Researcher: The target is the polar-differentiation response regulator DivK from Paenibacillus.

Target sequence: MQPTKIQILYIEDDGVNMLLMRHLIKKKLPSVELLEASTIQEGIGLAIQTQPFLILSDIHFLGMNGYEGLTQLKADSRTSTIPVWAISAFVLEEDIRKGKAAGFEQYITKPIHIGRFAKLLEAYIEQKTS

Starting minibinder: SPEEERAERELGILEGAYEYASAKVVAYKKAGDKEMAQAWKNLFKALNIEMVYVAIMNDPEDLAEFKRATQ

Modeller: Every structure described here, and every rise, fall or lack of change in binding, is a computational estimate rather than a measurement.

Researcher: With the starting binder as the template, what does E15Y in helix 1 do?

Modeller: Computed binding goes up. The binder's Glu15 lies against target His113 and hydrogen-bonds to it. Tyrosine gives up that bond but touches both His113 and Pro111, and its broad ring may suit these two cyclic side chains. This mutant becomes the template.

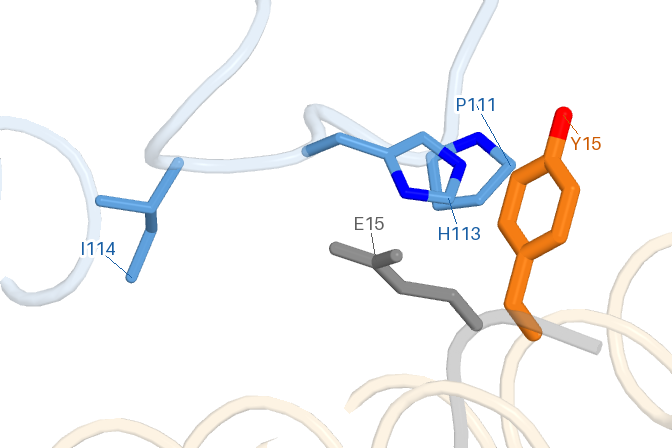
E15Y is shown with the old side chain in gray, the new one in orange, and target Pro111, His113 and Ile114 in blue. These views use one predicted model apiece and draw its polar contacts as dashes; some don't hold up in repeat predictions, and the text doesn't count them.

Researcher: What about Y15L at the same position?

Modeller: Computed binding goes down, so Tyr15 stays. Leucine meets the same target residues, Pro111 and His113, so the partners alone don't explain the drop. A flat aromatic ring may cover them better than a shorter, branched side chain does.

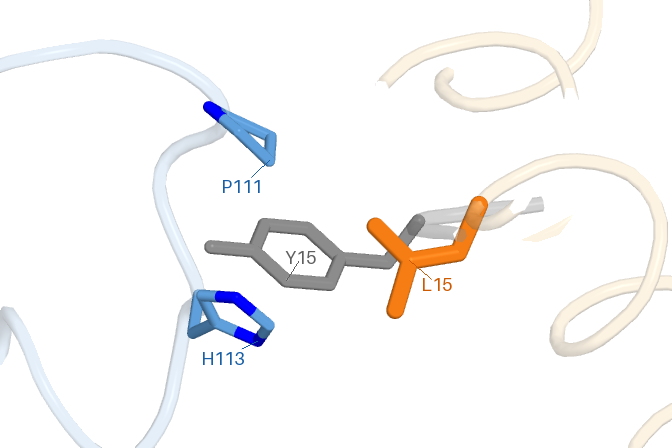
Y15L is shown beside target Pro111 and His113.

Researcher: How does D59W fare, in the loop between helices 2 and 3?

Modeller: It leaves computed binding about the same. The binder's Asp59 forms salt bridges with target Lys26 and Lys27, whereas tryptophan rests against His23 and Lys27. Elsewhere, binder Glu19 gains a hydrogen bond to target His113, and binder Glu65 a salt bridge to target Arg22. The gains may offset the lost charge pairs. The template keeps Asp59.

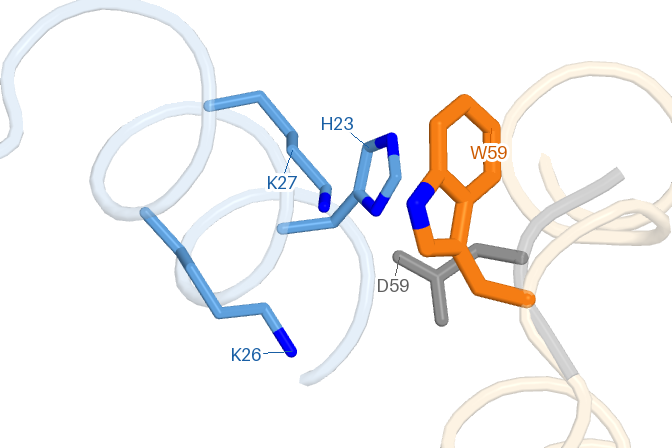
D59W is shown with target His23, Lys26 and Lys27.

Researcher: And E65Q, in helix 3?

Modeller: Computed binding holds steady. Both side chains touch target Leu19, and glutamine adds a hydrogen bond to target Arg22. The bond from binder Glu19 to target His113 also appears. Polar groups must shed water to pair up, which may be why these bonds bring no clear benefit. Glu65 remains.

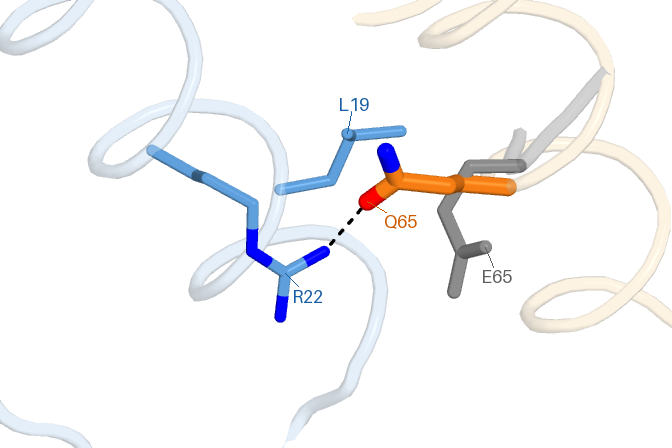
E65Q is shown near target Leu19 and Arg22.

Researcher: What happens with I56V/A69L, in helices 2 and 3?

Modeller: The pair sends computed binding up. Valine preserves isoleucine's contact with target His23. Binder Ala69 only grazes target Gly15 and Val16, while the longer leucine settles against both and reaches Leu19. Binder Glu19 also gains its bond to target His113, and binder Asp59 meets target His23. Fuller coverage of a nonpolar patch is a plausible cause, but neither substitution is tested alone. Both enter the template.

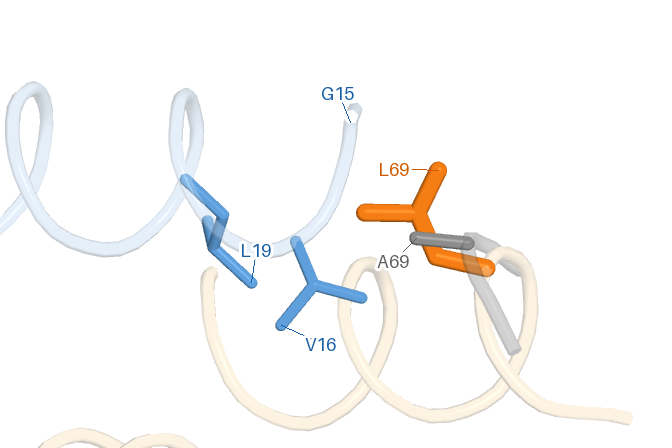
A69L is shown with target Gly15, Val16 and Leu19.

Researcher: On that template, what does E65A do?

Modeller: There is little change in computed binding. Alanine still touches target Leu19, as glutamate does, which suggests that this contact needs only the part of the side chain nearest the backbone. The substitution is not carried forward.

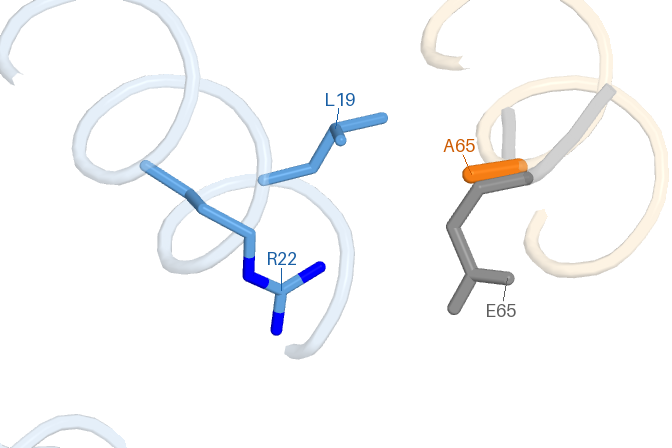
E65A is shown beside target Leu19 and Arg22.

Researcher: What about Y18M, in helix 1?

Modeller: Computed binding goes up, and Met18 joins the template. Tyrosine and methionine both lie against target Pro111, so the contacts offer no clear explanation. A flexible, nonpolar methionine might fit around the proline ring more comfortably.

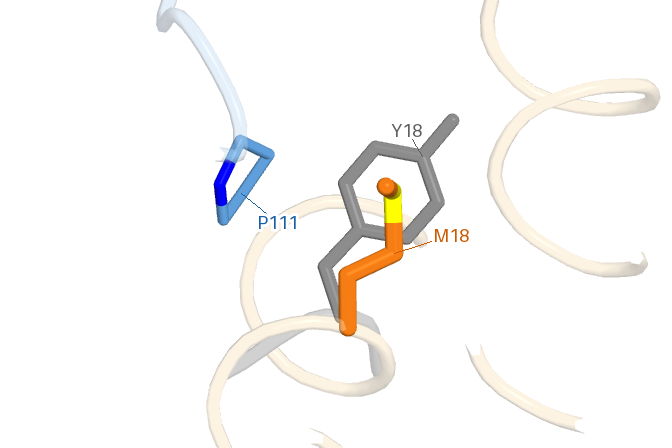
Y18M is shown next to target Pro111.

Researcher: How does Y15E/E19D, also in helix 1, compare?

Modeller: Computed binding comes out about level. In this template, binder Tyr15 touches target Pro111 and His113 and hydrogen-bonds to the backbone of Ile114. Glutamate retains the His113 and Ile114 interactions but loses Pro111. Binder Asp19 likewise loses Pro111 while keeping the bond to His113. Binder Leu11 picks up target Ile114, and binder Phe44 parts from target Ala89.

Tyrosine's earlier advantage over glutamate may therefore depend on its surroundings, though this mutant cannot separate the two substitutions. Tyr15 and Glu19 stay.

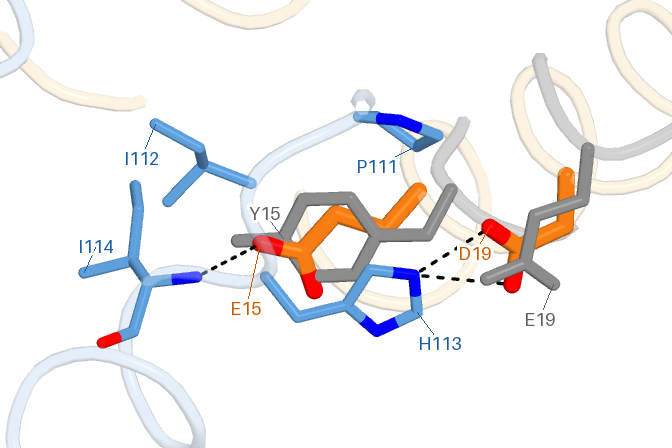
Y15E/E19D is shown with target Pro111, Ile112, His113 and Ile114.

Researcher: And S22N, further along that helix?

Modeller: Computed binding hardly moves. Serine sits against target Phe90, and asparagine keeps that contact while adding a hydrogen bond to the Phe90 backbone. The bond may only repay the cost of taking the amide out of water. The template retains Ser22.

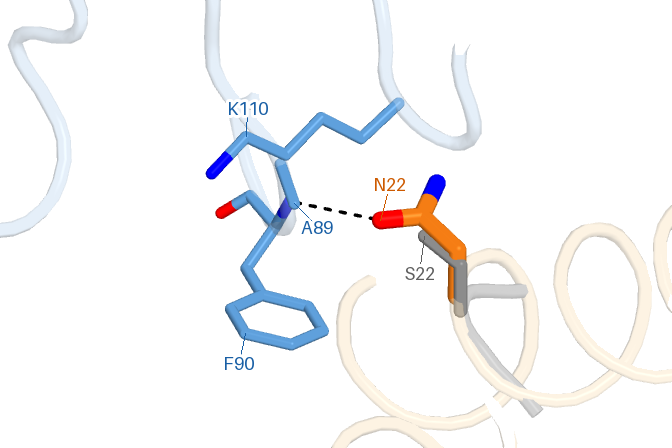
S22N is shown among target Ala89, Phe90 and Lys110.

Researcher: What does L69K do in helix 3?

Modeller: It makes no appreciable difference to computed binding. Leucine covers target Gly15, Val16 and Leu19, while lysine touches only Gly15. Losing those nonpolar contacts without a clear penalty cautions against crediting leucine alone for the I56V/A69L gain. Leu69 is kept.

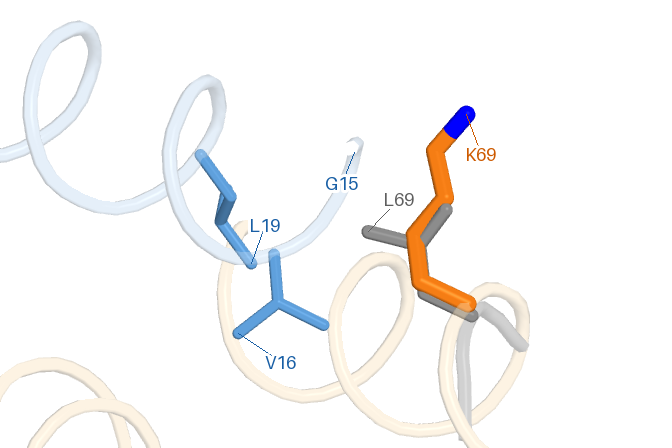
L69K is shown beside target Gly15, Val16 and Leu19.

Researcher: And L69H?

Modeller: Again, computed binding is about the same. Histidine also keeps only target Gly15 from leucine's partners. Binder Glu65 gains a salt bridge to target Arg22, while binder Asp59 loses touch with target His23. Position 69 seems to accept quite different sizeable side chains, and the template is unchanged.

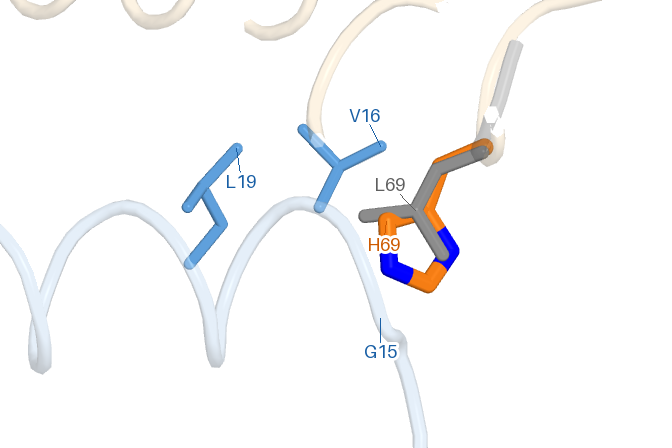
L69H is shown with target Gly15, Val16 and Leu19.

Researcher: Back in the loop, what comes of D59Y?

Modeller: Computed binding stays roughly where it is. Aspartate touches target His23 and pairs with the charge of Lys26. Tyrosine loses that salt bridge, keeps His23, and both touches and hydrogen-bonds to target Lys27. As with tryptophan, this looks like an even trade, and Asp59 remains.

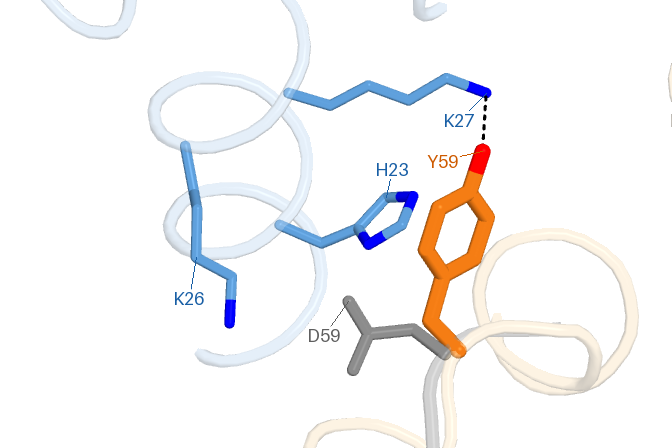
D59Y is shown near target His23, Lys26 and Lys27.

Researcher: How about V52T, in helix 2?

Modeller: The mutant roughly matches the template in computed binding. Valine contacts target Val16 and Leu20. Threonine, similar in shape but with a hydroxyl replacing a methyl, holds only Val16. Binder Ile49 loses target Val16, and binder Asp62 gains contact with target His23. A little polarity appears tolerable here, but Val52 stays.

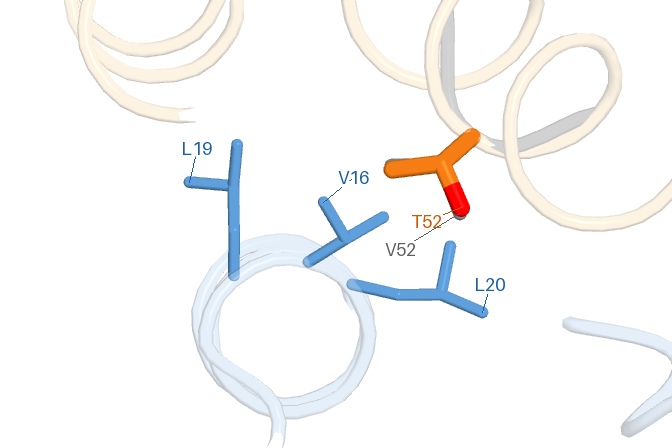
V52T is shown with target Val16, Leu19 and Leu20.

Researcher: What does D59N do in the loop?

Modeller: Computed binding is essentially unchanged. The neutral amide loses aspartate's salt bridge to target Lys26 and only brushes His23. Since nothing evident replaces them, a simpler reading of all the position 59 mutants is that this side chain contributes little overall. The template keeps aspartate.

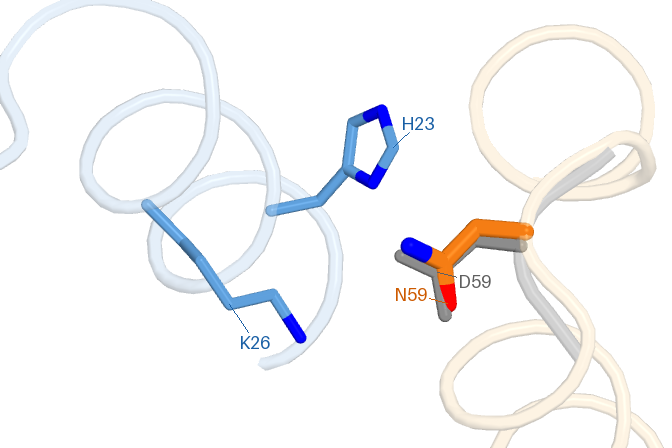
D59N is shown beside target His23 and Lys26.

Researcher: And K29V, in helix 1?

Modeller: No clear shift in computed binding follows. Lysine hydrogen-bonds to the backbone of target Phe90, whereas valine has no side-chain donor and makes no consistent contact with the target. That bond seems dispensable, though Lys29 is retained.

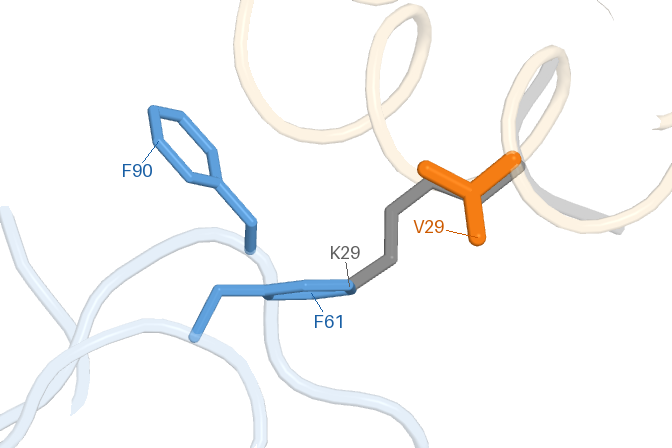
K29V is shown with target Phe61 and Phe90.

Researcher: What about E19D/E65Q, in helices 1 and 3?

Modeller: Together they leave computed binding about level. Binder Glu19 touches target Pro111 and hydrogen-bonds to His113, but the shorter aspartate scarcely reaches either in this mutant. Binder Gln65 maintains the contact with target Leu19. The bond to His113 does not look essential, and neither substitution is adopted.

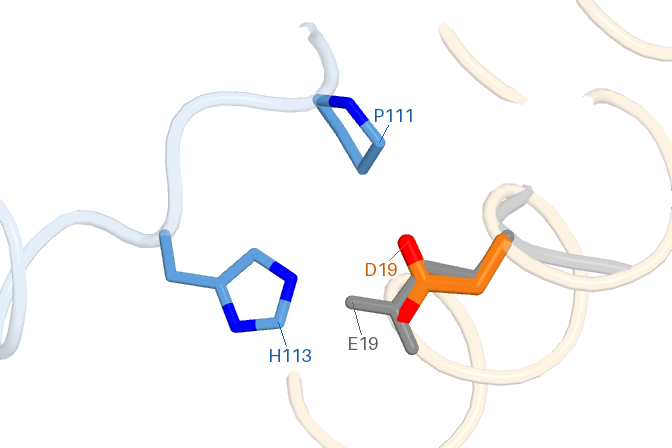
E19D is shown near target Pro111 and His113.

Researcher: How does K30V, in helix 1, fare?

Modeller: Computed binding remains much the same. Lysine's long side chain leans on target Leu92, which valine only skims, so that contact probably adds little. Lys30 stays.

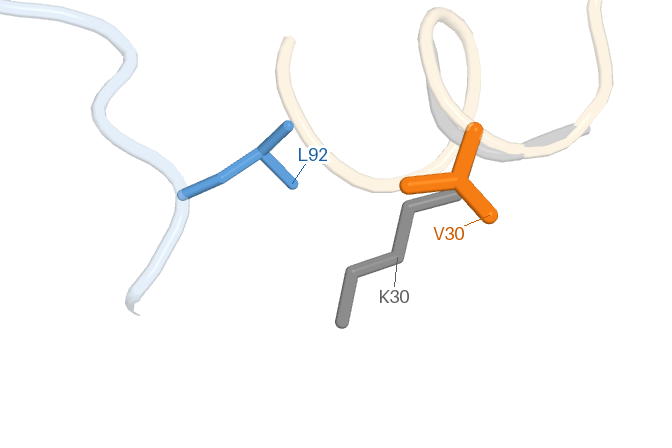
K30V is shown next to target Leu92.

Researcher: Which design is best overall?

Modeller: It is the template carrying E15Y/Y18M/I56V/A69L. Its computed binding is far above that of the starting binder, and its interface is predicted with confidence.

Its sequence is: SPEEERAERELGILYGAMEYASAKVVAYKKAGDKEMAQAWKNLFKALNIEMVYVAVMNDPEDLAEFKRLTQ

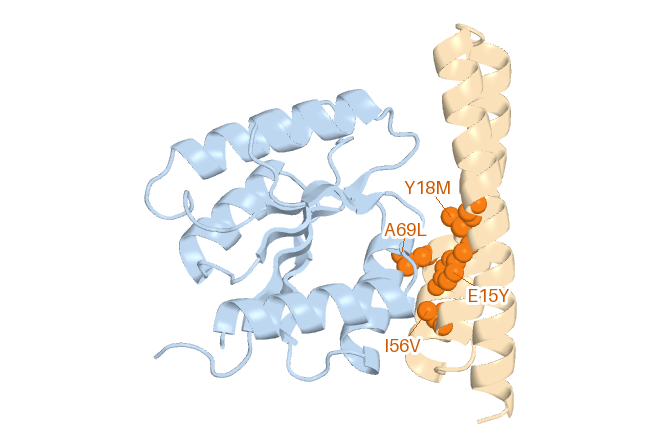
The whole complex is shown with the target in pale blue, the binder in pale orange, and the side chains that differ from the start as orange spheres.

Researcher: What does this target want from a binder?

Modeller: The predictions favor well-fitted, largely nonpolar contact around target Pro111 and His113. That means methionine over tyrosine at binder position 18, and tyrosine over leucine at 15, although glutamate at 15 does about as well alongside Asp19 in the later template. They also favor binder Val56 and Leu69 as a pair, facing the target helix from Gly15 to His23, with lysine or histidine acceptable at 69.

The rest of the modelled interface rests on binder Val25, Val26, Lys41 and Phe44 around target Phe90, and on binder Ile49, Met51, Val52 and Phe66 over target Val16, Leu19 and Leu20. Binder Asn48 hydrogen-bonds to target Asn17, and binder Asp62 pairs with target His23 and Lys26. Of these binder positions only 52 is varied, so their importance is inferred from the structure.

The predictions give little reason to chase extra hydrogen bonds or salt bridges, since the substitutions tried at binder positions 19, 22, 29, 30, 59 and 65 leave computed binding about level. They argue against leucine at 15 or a return to tyrosine at 18, where side chains touching the same target residues still differ in predicted binding.